# Editing a nanobody against RidA

The target is the enamine deaminase RidA (YjgF/YER057c/UK114 family) from Actinomycetota.

Target sequence: MEPADLPPSPHTLVNPPELGPTPGFSHAVVPAPGRAVHLAGQIASGPGGTLVARDLPDQFGVALDNVVTALRACGGAPEHLVSLTIYTTDVPGYRSAAREIGRAYRARLGRHYPAMALLGVTDLFEPGALVELVGAAVIPDSGPGGTSA

Starting nanobody, numbered sequentially along the chain: DVQLVESGGGLVQAGGSLRVSCAASGRTLSNYAVGWFRQAPGKEREFVAAILFRIGITYYADSVKGRFTISRDSAKNTVYLQMNSLKPEDTAVYYCAAYSAGNGYNYGKEEDYDYWGQGTQVTVSS

In silico complex, binder last:
Amino acid sequence: MEPADLPPSPHTLVNPPELGPTPGFSHAVVPAPGRAVHLAGQIASGPGGTLVARDLPDQFGVALDNVVTALRACGGAPEHLVSLTIYTTDVPGYRSAAREIGRAYRARLGRHYPAMALLGVTDLFEPGALVELVGAAVIPDSGPGGTSA
Amino acid sequence: DVQLVESGGGLVQAGGSLRVSCAASGRTLSNYAVGWFRQAPGKEREFVAAILFRIGITYYADSVKGRFTISRDSAKNTVYLQMNSLKPEDTAVYYCAAYSAGNGYNYGKEEDYDYWGQGTQVTVSS
């Protein structure tokens, strides 16, 4: 998949040198003024509500598609994300698949790296789910006409 | 594109003060990081100070903390560097630079800045 070509985020991404390099995330995001959007956790479910992928990189891609779909339904765009928390039942598998997951990420969010965390959990609610993504966004108040997608 | 023009450089005696300005055109600086760098003869360009234009957060190199103040004027689309207690070691060409704060770059690394002015000379005599 080709990387997404997103405009720069309207938010201010803050990366203090004291905290070191940020490969694939930002240390902090200060949103532009706007409407807050709190997104439910998304797994690799299809329109019928059942899992539609087996392995972790494919589940990550579908889950991220679902995050973007929910955000677009609110009038947002991927560069409006301010945070994305990744829960997985398989941290070692996530590390092993980092290149494939990175391609799935960039295909949807390009080089937009919100405030992020990756955490291992014992289990996820849906049987067979390997990853769940929880996002938050701010859709900016650009006045009449807005810059929202 | 952002076009940056520095002004306000000149000759000042040690212990004195000088303010340099960076006026931007082409785009508003609304969500940009704007930095000042300086280069003395025979030396590498070094970070001086930066401001995140929209939220007003500032950063300073240790060598200028307490002496220099970076600020902005949104109405004039301009960033200022107030330089007090000047030393001969502050003699340099001062450059204004900017990058979009939505890119998440490092404010202290000159390679992360996309737009650069042509510089203004500051000379501090003893």

All structures and outcomes here are computed predictions, and no binding has been measured.

## Trial 1: R54Q, S100M, G104W

How does R54Q in CDR2, with S100M and G104W in CDR3, compare with the starting design, our first reference?

Result: It is strongly disfavored by the calculation. In the reference, Arg54 hydrogen-bonds to target Thr12 and the backbone of target Val30 and Pro31. The binder's Ser100 rests on target Pro8, and its Gly104 backbone bonds to target Asn15. The variant has no reliable pose, so no single edit can be blamed.

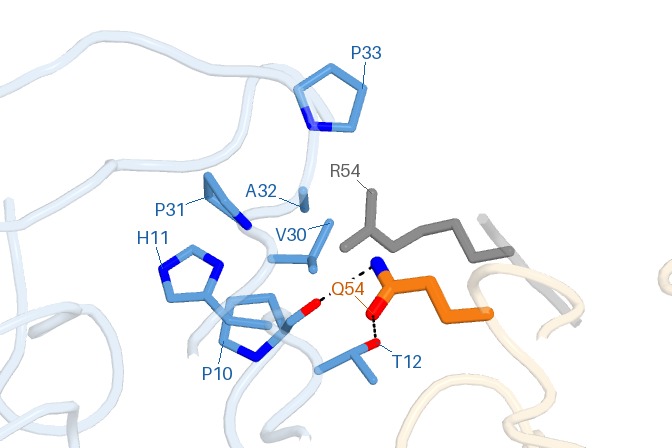
R54Q near target Thr12, Val30 and Pro31, with the old side chain gray, the new one orange and target residues blue. The close-ups each come from a single predicted structure, whose polar contacts are dashed; a bond that most other predictions lack is treated as absent in the text.

## Trial 2: N31M

What follows from N31M in CDR1?

Result: The edit is predicted to diminish binding. The binder's Asn31 hydrogen-bonds to target Thr12 and the backbone of target Ser9, Pro10 and His11. Methionine only leans on Pro10, probably a poor exchange for those polar contacts.

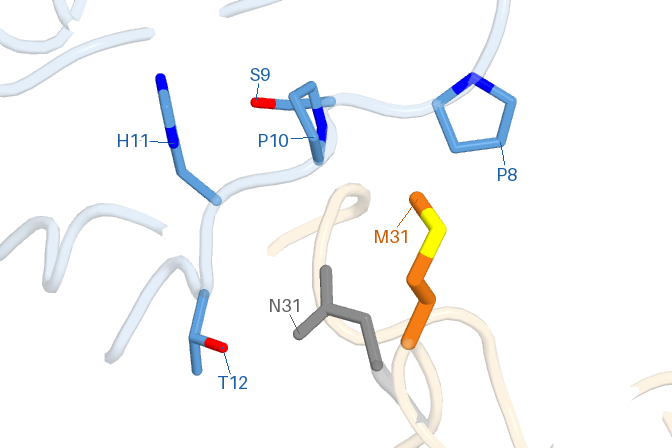
N31M beside target Ser9, Pro10, His11 and Thr12.

## Trial 3: R54M, G102L, Y107W

How does R54M in CDR2 fare with G102L and Y107W in CDR3?

Result: The variant underperforms badly in silico, with no dependable pose. Methionine lacks Arg54's hydrogen-bonding group. Leucine adds bulk where Gly102 grazes target Ser9, His11 and Leu13, and tryptophan enlarges the ring lying on target Pro17. Any of these could contribute.

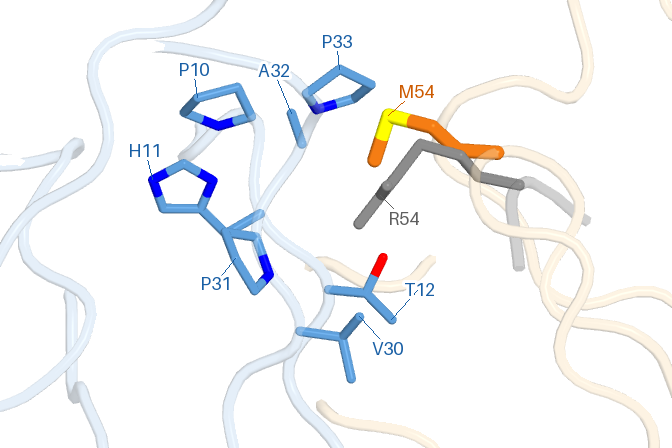
R54M near target Thr12, Val30, Pro31 and Ala32.

## Trial 4: N31G, R54N, S100G, G102M

What happens when N31G and R54N join S100G and G102M?

Result: A far weaker binder is expected, and no convincing pose emerges. The binder loses Asn31's amide, Arg54's reach and the serine against target Pro8, while position 102 grows. Their separate effects are unknown.

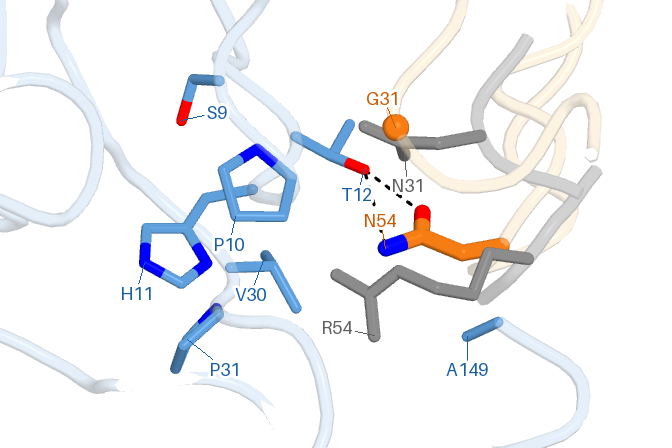
R54N and N31G near target Pro10, His11, Thr12 and Val30.

## Trial 5: N31R, R54F, S100G

What do N31R, R54F and S100G do together?

Result: The calculation heavily disfavors them and cannot place the binder with confidence. Arginine is much longer than Asn31, phenylalanine cannot reproduce Arg54's hydrogen bonds, and glycine offers target Pro8 no side chain. Every variant so far that replaces Arg54 loses its pose, but each carries other edits.

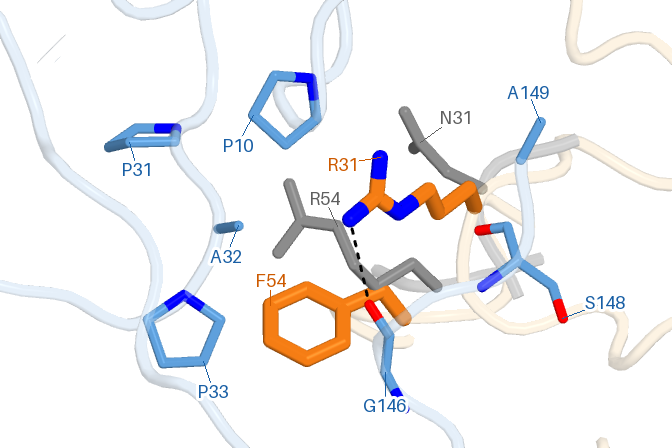
R54F and N31R near target Pro10, Pro31 and Ala32.

## Trial 6: G102T

What is the effect of G102T alone in CDR3?

Result: It is predicted to diminish binding sharply, leaving no reliable pose. The binder's Gly102 only brushes target Ser9, His11 and Leu13, so it may be needed for its small size or backbone flexibility. That would also fit the leucine and methionine variants.

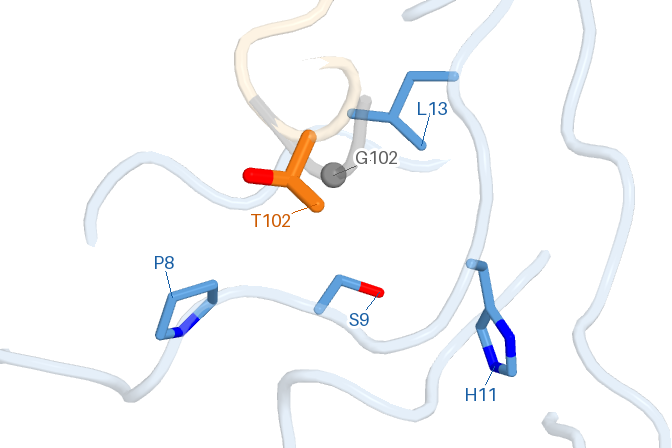
G102T beside target Pro8, Ser9, His11 and Leu13.

## Trial 7: N103V, Y105K, Y107M

How does CDR3 respond to N103V, Y105K and Y107M?

Result: The variant outperforms the reference in silico and replaces it. Val103 packs against target Pro8, which asparagine hardly reached. Met107 covers target Pro16 as well as Pro17, and Lys105 grazes target Asn15, whereas tyrosine had no steady contact. Nonpolar side chains plausibly suit these proline rings, though the edits share the credit.

Elsewhere, the binder's Leu52 gains target Val14, its Tyr59 gains target Pro16, and its Gly102 bonds backbone to backbone with target Ser9. The binder's Ser100 and Gly104 lose their earlier packing and hydrogen bond, respectively.

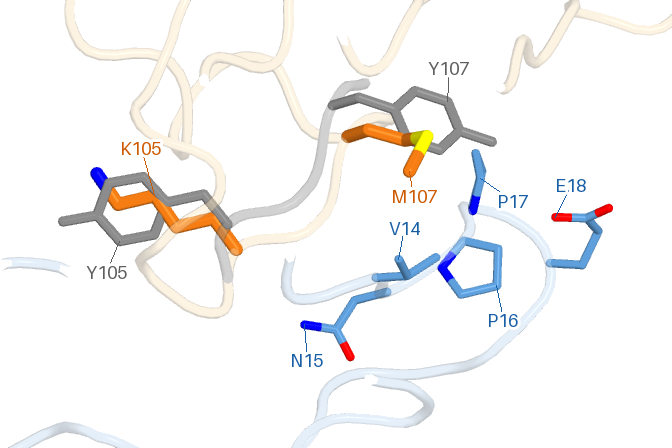
Y107M and Y105K near target Asn15, Pro16 and Pro17.

## Trial 8: N106H

What does N106H in CDR3 change?

Result: It is predicted to boost binding and joins the reference. The binder's Asn106 only skims the target loop around Pro17. Histidine packs on that proline and hydrogen-bonds to the backbone of target Pro16 and Leu19. Its polar ring appears to provide both the reach and the surface this loop suits.

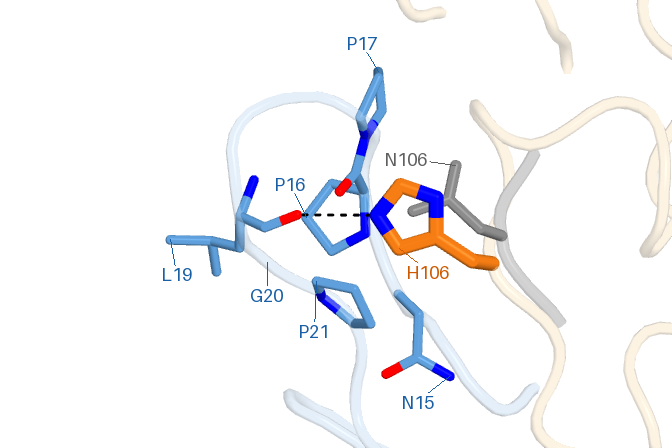
N106H beside target Pro16, Pro17 and Leu19.

## Trial 9: I55T, G104V, H106D, K109T

How does I55T in CDR2 fare with G104V, H106D and K109T in CDR3?

Result: This set underperforms by a wide margin in silico and yields no trustworthy pose. Aspartate cannot normally donate hydrogen bonds as His106 can, and threonine is more polar than Ile55, which lies on target Val30. The binder's Gly104 touches the target lightly and its Lys109 has no steady contact. The cause remains unresolved.

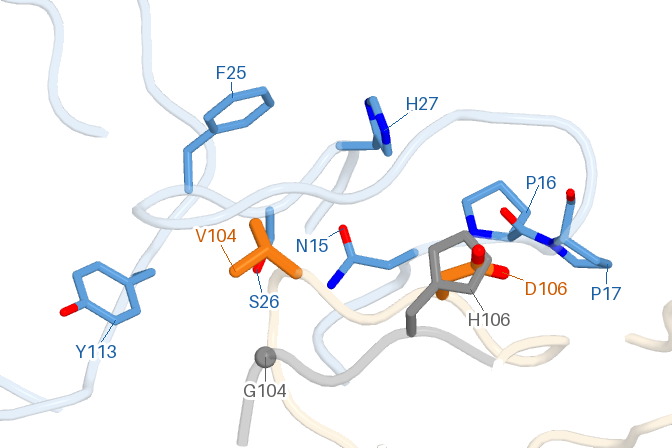
H106D and G104V, superimposed on the reference pose, near target Asn15, Pro16, Pro17 and Ser26.

## Trial 10: I55L, G104Y, K105G, H106N

What comes of combining I55L, G104Y, K105G and H106N?

Result: A weaker binder is expected. Tyr104 reaches beyond glycine to pack on target Asn15 and Tyr113 and hydrogen-bond to target Thr22. Leu55 adds target Thr12 to the Val30 contact. However, binder position 106 loses its hydrogen bonds, position 105 loses its backbone bond to target Asn15, and Asn31 and Arg54 lose bonds to the target backbone. These losses seem to outweigh the gains.

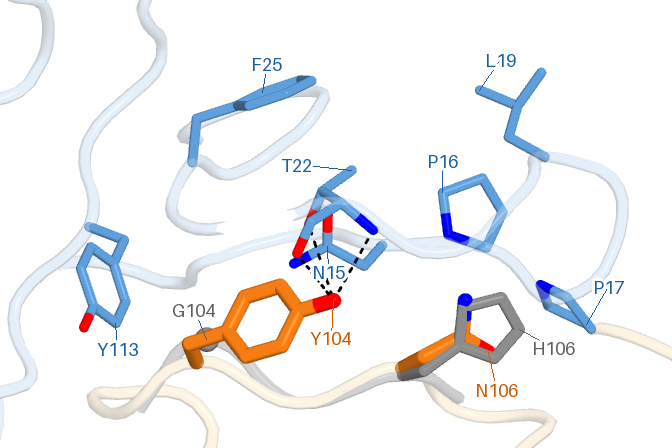
H106N and G104Y near target Asn15, Pro17, Thr22 and Tyr113.

## Trial 11: Y59N, A101L, G108I

What happens with Y59N in CDR2 plus A101L and G108I in CDR3?

Result: The calculation strongly disfavors the variant, whose placement is uncertain. Asparagine removes the Tyr59 ring from target Pro16 and Pro17. The binder's Ala101 sits on target Thr12 and pairs its backbone with target Leu13, so leucine may crowd it. Isoleucine also adds bulk where Gly108 brushes target Pro17.

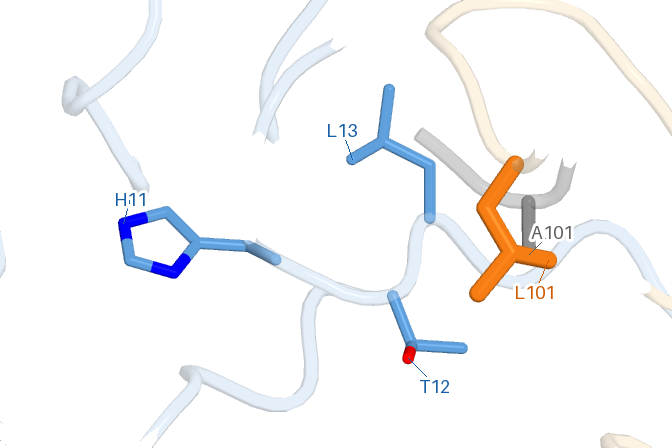
A101L, superimposed on the reference pose, beside target His11, Thr12 and Leu13.

## Trial 12: L52N, K105G, H106N

How does L52N in CDR2 perform alongside K105G and H106N?

Result: The combination is predicted to diminish binding greatly. The binder's Leu52 packs on target Thr12 and Val14, while asparagine merely grazes Thr12. Asn106 again gives up histidine's contacts, although Gly105 keeps the backbone bond to target Asn15. Lost packing and hydrogen bonds probably both matter.

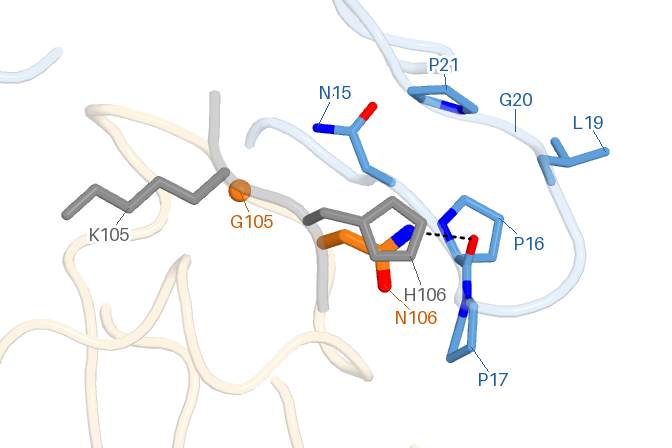
H106N and K105G near target Asn15, Pro16, Pro17 and Leu19.

## Trial 13: I55M, M107I, K109T

What is the outcome of I55M, M107I and K109T?

Result: A much weaker binder is expected, with no credible pose. In the reference, Met107 lies on target Pro17 and pairs its backbone with target Asn15, an arrangement that branched isoleucine might disturb. The binder's contact with target Val30 through Ile55 is also at stake, and K109T is not tested alone.

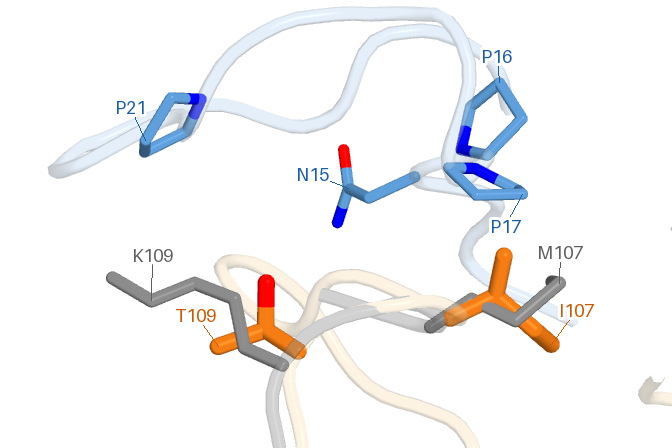
M107I and K109T, superimposed on the reference pose, near target Asn15, Pro16 and Pro17.

## Trial 14: A33V

What does A33V in CDR1 do by itself?

Result: It underperforms in silico. Neither side chain steadily touches the target, but the binder's nearby Asn31 loses its hydrogen bonds to target Pro10, His11 and Thr12. The larger valine may shift CDR1.

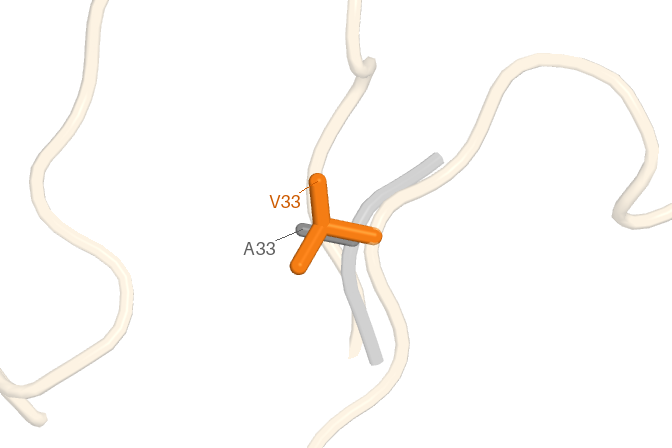
A33V, with no target residue close enough to be drawn.

## Trial 15: A33V, I55L, S100H, G104H

How does A33V fare together with I55L, S100H and G104H?

Result: The set is favored by the calculation and becomes the reference. Where glycine made only glancing contact, His104 hydrogen-bonds to target Thr22 and the backbone of target Thr22 and Phe25, and packs on target Thr22, Ser26 and Tyr113. His100 restores packing on target Pro8, Leu55 keeps target Val30, and His106 gains target Asn15.

Val33 still makes no steady contact, and Asn31 loses the same bonds as before. The new histidines plausibly compensate, but neither is tested alone.

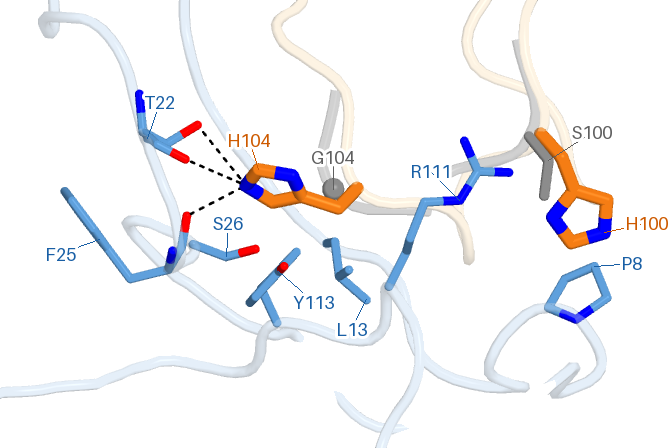
G104H and S100H near target Pro8, Thr22, Phe25, Ser26 and Tyr113.

## The final design

The best design carries A33V, I55L, S100H, N103V, G104H, Y105K, N106H and Y107M. It has a confidently modelled interface and far outperforms the start in silico.

Final sequence: DVQLVESGGGLVQAGGSLRVSCAASGRTLSNYVVGWFRQAPGKEREFVAAILFRLGITYYADSVKGRFTISRDSAKNTVYLQMNSLKPEDTAVYYCAAYHAGVHKHMGKEEDYDYWGQGTQVTVSS

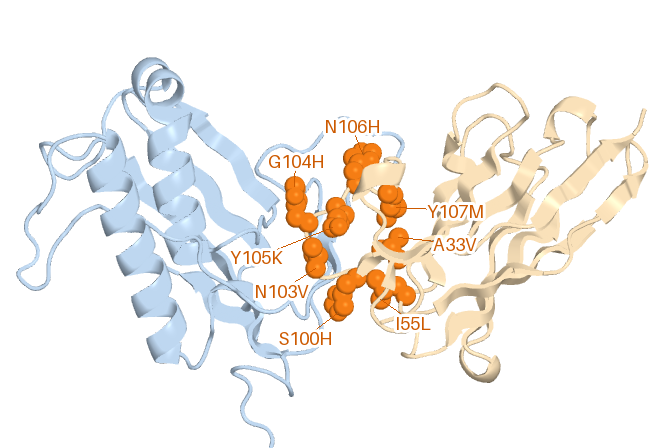
The final complex, with the target pale blue, the binder pale orange and side chains that differ from the start as orange spheres.

## What this target wants from a binder

The predictions favor a CDR3 that follows the target's backbone, with binder Gly102 bonded to target Ser9, Ala101 to Leu13, and Lys105 and Met107 to Asn15. They favor glycine at binder position 102 and, less certainly, a small residue at 101.

They also favor covering the target's prolines with rings or nonpolar side chains: binder His100 and Val103 on Pro8, Tyr59 on Pro16 and Pro17, and Met107 and framework Phe47 on Pro17. Binder leucines at 52 and 55 cover target Thr12 and Val30.

Polar rings appear to suit the target's loops. The evidence is clearest for binder His106, while His104 is supported only in combination.

The predictions argue against adding a side chain at binder position 102, shortening His106, or making N31M or A33V alone. Replacing the binder's Leu52, Arg54 or Tyr59 also looks risky, though these edits appear only in groups and Arg54 is not among the final design's main contacts.